The target is a bacterial thiamine-binding protein domain-containing protein.

Target sequence: MTDQVIAEIQVAPSPPGTPDDPHAFVEAAIRVIQASGLRSEVGALGTTLEGDADTVWATLRAAHDAMIAAGAKAGISHVKIASVDRTMDSLTHKFR

Starting binder: SYEKMQETLDELFRELKELRERVKGDEGLLWMADIYIFLADQIQEAADEAREKGDKLLAAEVEQHLAETKAYVKWYRGQVEEALS

The predicted pose of the binder on its target:
């Protein structure tokens, strides 16, 4: 049994930034994930991260809080979380 | 298909713009409309990239996010209807 998880978070602050930096609040959330030390990838429609479950959950919380702390008046975060199963990883690899 | 994906996006934008007009006098509902418009804009940008590059993995990701966003907007429409009743 692994306590490893993979997650995707899509943050959507309102507003997404300031006139001088139009995506500043989005970027604040992404920087938290990138500074976490977890393996992560910024994608077109969200950021994936993976690692120890406690660390991933803490990082997701911090990313959401960061967009609000940076100045967003409101915001929604969509989070998907999967517990990693070595059997599922093995099955996926076989089909490649 | 990209044509179906674009049709769905066009419908989503029309719905969100309609909802935004209906809630102009309610700041809390207005920021939700603006959030979903922002998300729809991101999906449109990713859809354009997927089409231009023939990126089937990105196209599948776009379809998933589009379906999810439609579901959230359906819930949001329910909130708007409740507030205006």
């Amino acid at each position: 049994m692994t306590d490893q998880v993979i997650a995707e978070i899509q943050v959507a602050p309102s507003p997404p930034g300031t006139p001088d930096d139009p995506h500043a609040f989005v970027e604040a959330a992404i920087r938290v994930i990138q500074a976490s030390g977890l393996r992560s990838e910024v994608g077109a429609l969200g950021t994936t991260l993976e690692g120890d479950a406690d660390t991933v959950w803490a990082t997701l919380r911090a990313a959401h809080d960061a967009m609000i702390a940076a100045g967003a008046k409101a915001g929604i975060s969509h989070v998907k979380i999967a517990s990693v199963d070595r059997t599922m990883d093995s099955l996926t690899h076989k089909f490649r | 298909s990209y044509e179906k994906m674009q049709e769905t996006l066009d419908e989503l934008f029309r719905e969100l713009k309609e909802l935004r007009e209906r809630v102009k006098g309610d700041e809390g509902l207005l920021w939700m409309a603006d959030i979903y418009i922002f998300l729809a804009d991101q999906i449109q940008e990713a859809a354009d990239e997927a089409r231009e590059k023939g990126d089937k993995l990105l196209a599948a990701e776009v379809e998933q996010h589009l379906a999810e966003t439609k579901a959230y907007v359906k819930w949001y429409r329910g909130q708007v209807e409740e507030a205006l009743s």

All structures and binding effects here are model predictions, so experiments might show something different.

## Design 1: Leu57Tyr

Leu57Tyr changes a residue on the binder's third helix that has no lasting contact with the target. The modeled complex suggests that binding is about the same, so the starting binder remains the running best. Tyr57 finds no steady partner either, which probably explains the tolerance, although binder Tyr36 now touches target Ile76.

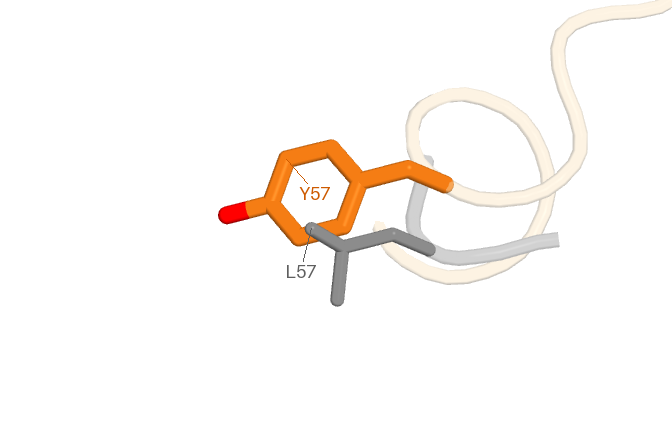
Leu57Tyr, with the old side chain gray and the new one orange; target residues, blue in other close-ups, are too distant to appear. Only one of the repeated predictions is pictured each time, with dashes for its possible hydrogen bonds; the discussion ignores those that don't recur across predictions.

## Design 2: Ala46Tyr and Tyr72Gln

Binder Ala46, on the second helix, rests against target Leu45, while Tyr72, on the third, lies against target His78. The binder with both changes is a far weaker predicted hit than the running best. It cannot be placed reliably on the target. Tyrosine may crowd Leu45, or glutamine may sacrifice useful ring packing.

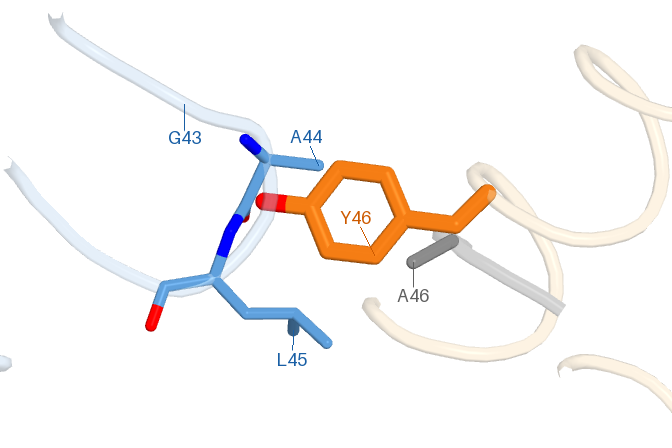
Ala46Tyr, overlaid on the earlier design's pose, beside target Gly43, Ala44 and Leu45.

## Design 3: Glu61Asp and Glu68Val

On the binder's third helix, Glu61 touches target Leu45 near the similarly charged Glu8, and Glu68 forms a salt bridge with target Lys80. In this variant, the predicted interaction is weakened. The new geometry is uncertain, but valine cannot make a salt bridge, which is one plausible cost.

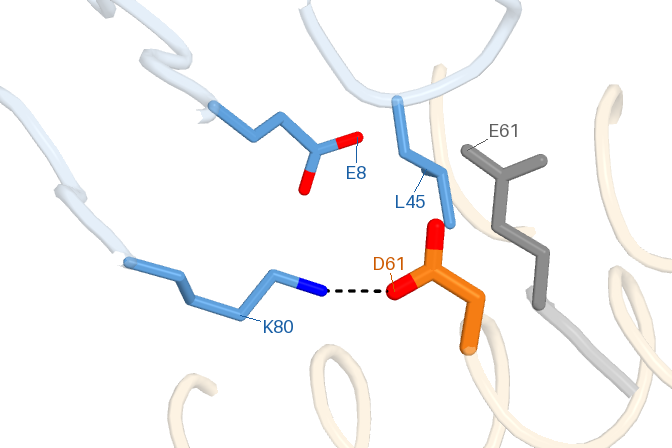
Glu61Asp with target Glu8, Leu45 and Lys80.

## Design 4: Phe38Ile and Ala46Lys

Both changes fall on the binder's second helix, where Phe38 covers target Ala12 and Pro16, and Ala46 meets target Leu45. Modeling suggests that the pair greatly loosens binding. No dependable arrangement emerges. Losing a flat ring and putting a long, charged side chain beside a leucine could each contribute.

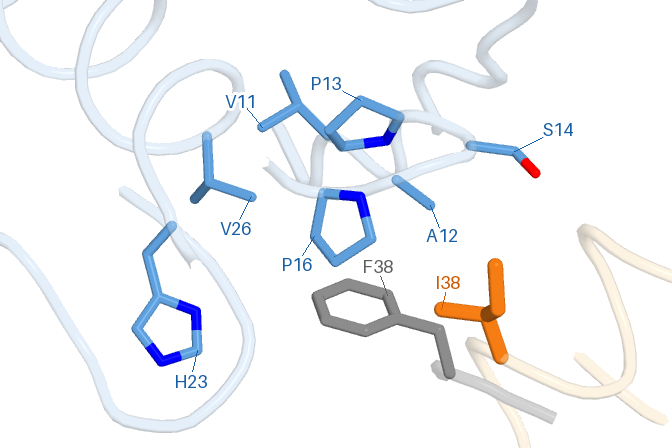
Phe38Ile among target residues including Ala12, Pro16 and Val26.

## Design 5: Gln42Pro

Gln42, midway along the binder's second helix, only grazes target Leu45. With Gln42Pro, the binder is a far weaker predicted hit. Its placement is unresolved, but the likely trouble is the backbone: proline lacks the amide hydrogen that helical hydrogen bonding needs, and may kink this helix.

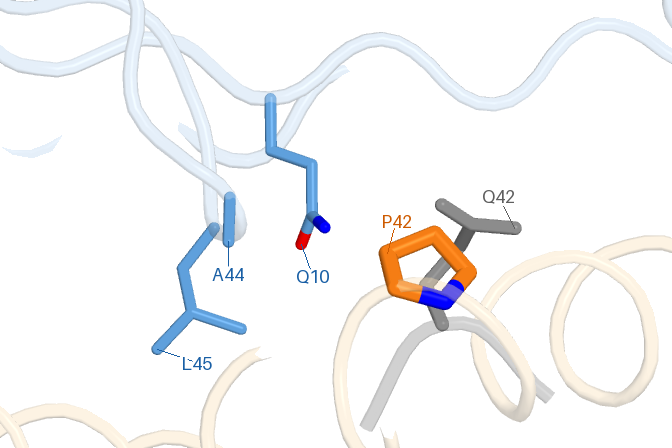
Gln42Pro near target Gln10, Ala44 and Leu45.

## Design 6: Ile35Gln and Phe38Asp

Binder Ile35 nestles among target Ser14, Ala74, Gly75 and Ile76, while binder Phe38 covers target Ala12 and Pro16. With both replaced, the computed interaction is greatly weakened. No clear binding mode remains, probably because polar side chains give up water for little return on this largely nonpolar surface.

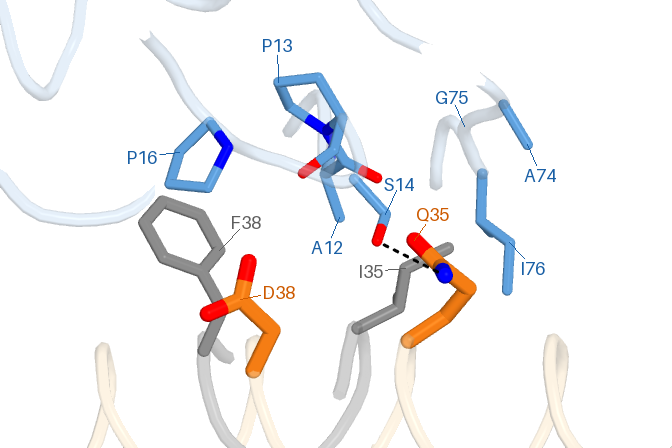
Ile35Gln and Phe38Asp with target residues including Ala12, Pro16, Ala74 and Ile76.

## Design 7: Gln42Arg

Gln42Arg puts a positive charge where the binder's glutamine brushes target Leu45. The modeled complex suggests that binding is essentially unchanged, and the change is not kept. Arg42 also just skims Leu45. Arginine suits a helix, so this position seems to matter more for backbone shape than for contact.

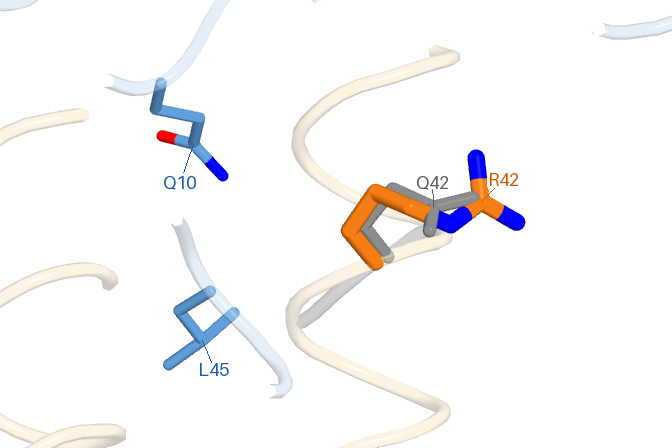
Gln42Arg beside target Gln10 and Leu45.

## Design 8: Trp31Leu and Leu39Tyr

On the binder's second helix, Trp31 leans on target Ala74, and Leu39 on target Gln10 and Ala12. The doubly changed binder is a weaker predicted hit than the running best. Its contacts are uncertain. Leucine may cover too little at position 31, or tyrosine may be too bulky at 39.

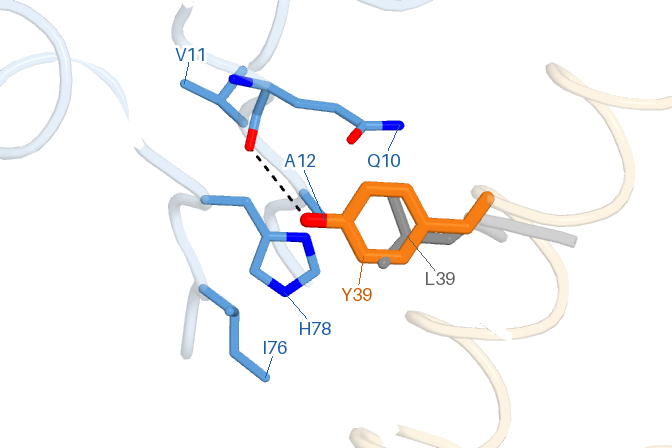
Leu39Tyr with target residues including Gln10, Ala12 and His78.

## Design 9: Phe38Leu

Phe38Leu removes the binder's ring over target Ala12 and Pro16 while keeping the position hydrophobic. In this variant, the predicted interaction is weakened. There is no trustworthy pose to inspect, but this lone change suggests that the ring's size or flatness matters beyond simple hydrophobicity.

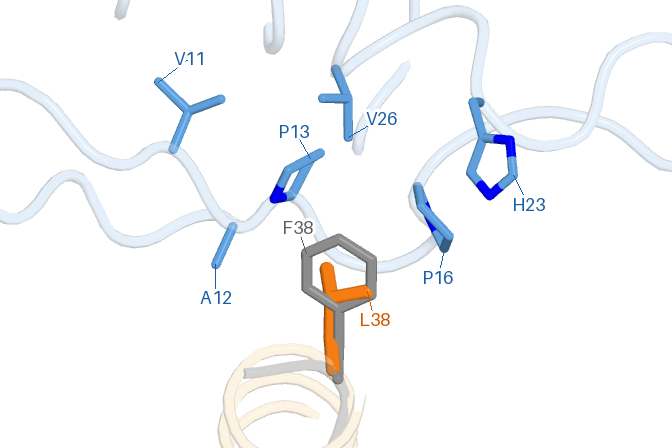
Phe38Leu near target Ala12, Pro16, His23 and Val26.

## Design 10: Ile35Phe

Ile35Phe enlarges the binder side chain tucked against target Ser14, Ala74, Gly75 and Ile76. Modeling suggests that it loosens binding sharply. The binder has no well-defined placement, perhaps because the ring is hard to accommodate alongside its current neighbors.

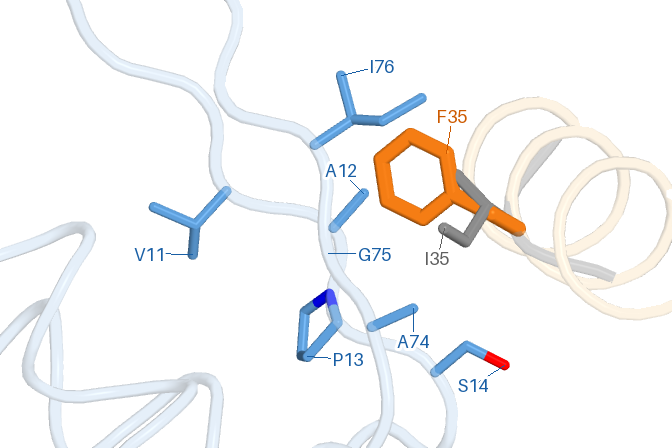
Ile35Phe, overlaid on the earlier design's pose, near target Ser14, Ala74, Gly75 and Ile76.

## Design 11: Ala46Pro and Tyr72Leu

Binder Ala46 and Tyr72 contact target Leu45 and His78, respectively. With proline and leucine in their places, the binder is a weaker predicted hit. The new contacts cannot be read with confidence. Proline may strain the second helix, and leucine may be a poor substitute for a ring against histidine.

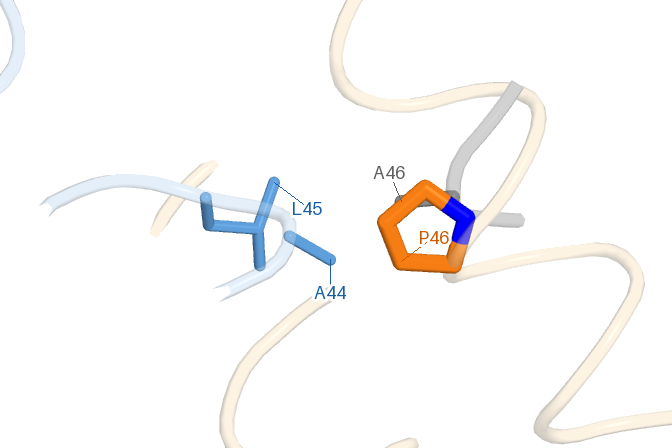
Ala46Pro beside target Ala44 and Leu45.

## Design 12: Phe38Tyr and His65Lys

Binder Phe38 sits over target Ala12 and Pro16, and His65, on the third helix, touches target Leu45. In this variant, the predicted interaction is strengthened, and it becomes the running best.

Tyr38 preserves the ring and its packing. Lys65 still touches target Leu45, and adds a hydrogen bond to its backbone and a salt bridge with target Glu8. These bonds plausibly outweigh repulsion from nearby target Lys80, though neither change is tested alone.

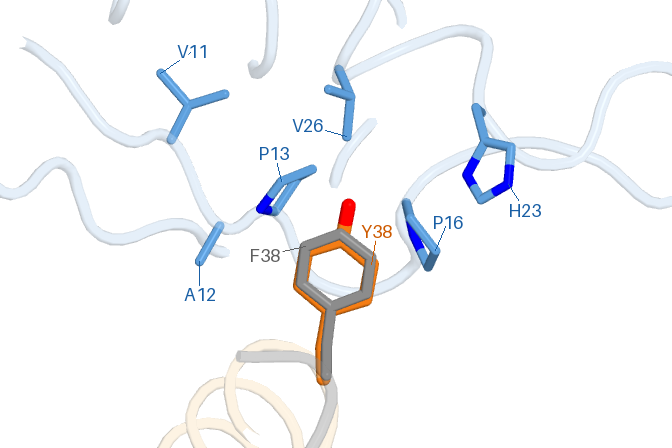
Phe38Tyr with target residues including Ala12, Pro16 and Val26.

## Design 13: Leu57Tyr

Leu57Tyr returns in the updated binder, where Leu57 still lacks a steady target contact. The modeled complex suggests no appreciable change in binding, so leucine stays. Tyrosine again makes no lasting contact, consistent with a position outside the interface.

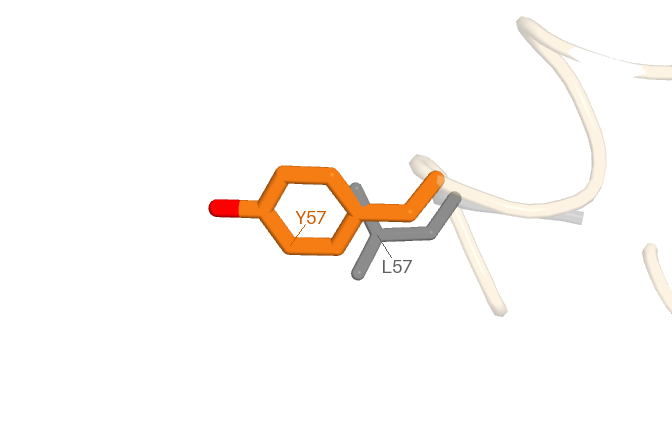
Leu57Tyr, with no target residue near enough to draw.

## Design 14: Glu7Arg and Trp31His

Glu7, on the binder's first helix, has no steady partner on the target, while binder Trp31 now lies against target Ser14, Lys73 and Ala74. The binder with these changes is a stronger predicted hit, and both carry forward.

His31 keeps those contacts and adds a hydrogen bond to Ser14, and binder Tyr38 now reaches target Val26. Arg7 makes no stable contact, so histidine is the likelier contributor, but a longer-range charge effect remains possible.

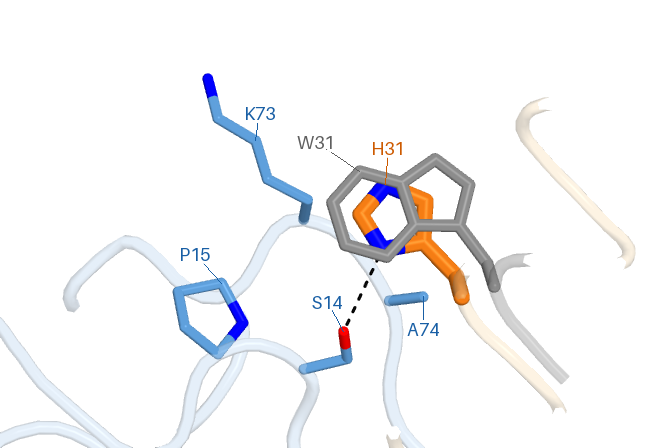
Trp31His with target Ser14, Pro15, Lys73 and Ala74.

## Design 15: Arg7Glu and Ile35Phe

Arg7Glu reverts a binder position without steady target contacts, and Ile35Phe again replaces the residue facing target Ser14, Ala74, Gly75 and Ile76. The predicted interaction is preserved, and the running best keeps Arg7 and Ile35.

Phe35 holds the same contacts and extends to target Ala12 and Pro13. The ring that fares so poorly in design 10 may have more room beside the binder's smaller His31, although positions 38 and 65 also differ.

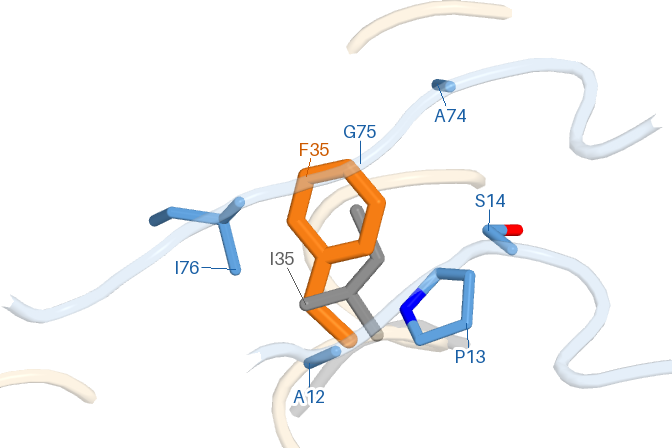
Ile35Phe among target Ala12, Pro13, Ser14, Ala74, Gly75 and Ile76.

## Design 16: Met32Ile

Met32, on the binder's second helix, makes only glancing contact with target Ile76. The modeled complex suggests that Met32Ile tightens binding, making this the running best.

Ile32 touches Ile76 just as lightly, so its own contacts do not explain the gain. However, binder Tyr36, a helical turn away, now rests against target His78 and hydrogen-bonds to it. Isoleucine may help by positioning that neighbor.

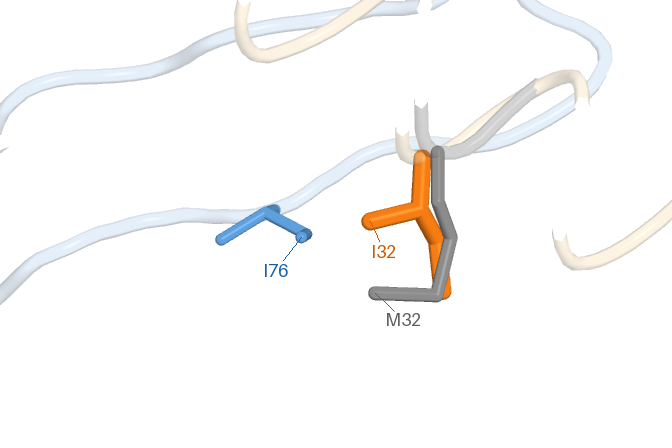
Met32Ile beside target Ile76.

## Design 17: His31Gln and Leu58Ile

Binder His31 hydrogen-bonds to target Ser14 and also touches Lys73 and Ala74, while Leu58, on the binder's third helix, skims target Ala44. With both changes, the binder is a weaker predicted hit.

Gln31 retains only Ala74. Binder Ile35 loses a contact with target Ala12, and binder Tyr36 its hydrogen bond to target His78. These losses apparently outweigh new hydrogen bonds from binder Glu61 to the target backbone at Ala44 and Leu45.

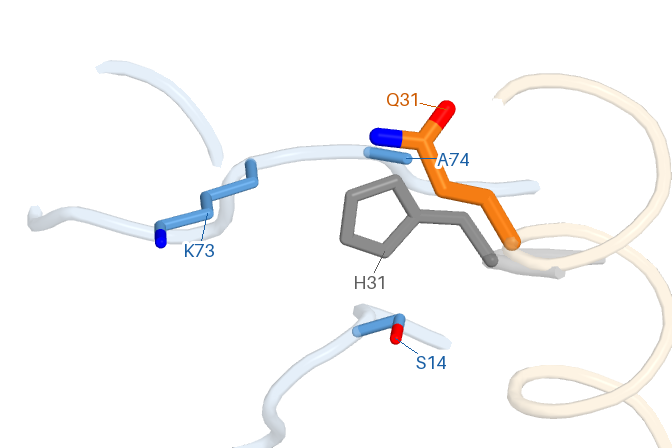
His31Gln with target Ser14, Lys73 and Ala74.

## Design 18: Leu39Ile and Glu68Leu

Binder Leu39 meets target Gln10 and Ala12, and binder Glu68 pairs with target Lys80. In this variant, the predicted interaction is weakened. Ile39 keeps only Ala12, Leu68 has no steady partner, and binder Ile43 loses its contact with target Leu45. Both the thinner packing and the missing salt bridge could be responsible.

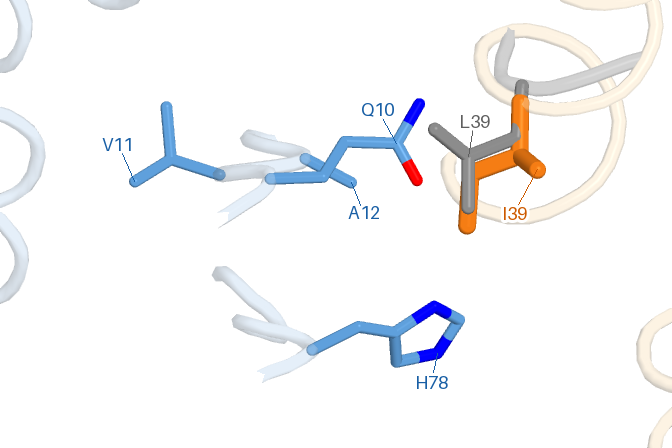
Leu39Ile with target Gln10, Val11, Ala12 and His78.

## What this target wants

The overall best is design 16, which carries Glu7Arg, Trp31His, Met32Ile, Phe38Tyr and His65Lys. It is predicted to bind far better than the starting binder, with a confidently modeled interface.

Final binder: SYEKMQRTLDELFRELKELRERVKGDEGLLHIADIYIYLADQIQEAADEAREKGDKLLAAEVEQKLAETKAYVKWYRGQVEEALS

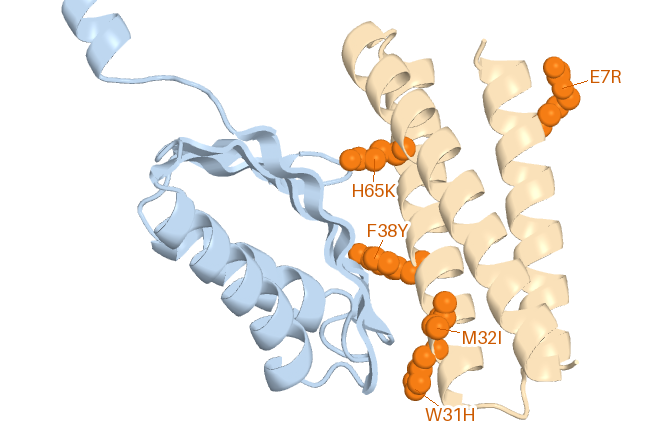
The final complex, with the target pale blue, the binder pale orange and side chains that differ from the start as orange spheres.

On the binder's second helix, the predictions favor a hydrophobic center: Ile35 against target Ala74, Gly75 and Ile76, an aromatic ring at 38 over target Ala12 and Pro16, and Leu39 beside target Gln10. Around it, they favor rings that also hydrogen-bond, His31 to target Ser14 and Tyr36 to target His78, with isoleucine nearby at 32. Binder Ile43 and the small Ala46 meet target Leu45.

On the third helix, the favored design matches charges, pairing Lys65 with target Glu8 and Glu68 with target Lys80, and keeps Tyr72 against target His78.

The predictions argue against proline in the binder's second helix and against losing the ring at 38. Less certainly, since the evidence comes from paired changes, they disfavor a polar residue at 35, bulk at 46, and replacing Leu39, Glu68 or Tyr72. Phenylalanine at 35 depends on the rest of the binder and brings no evident gain.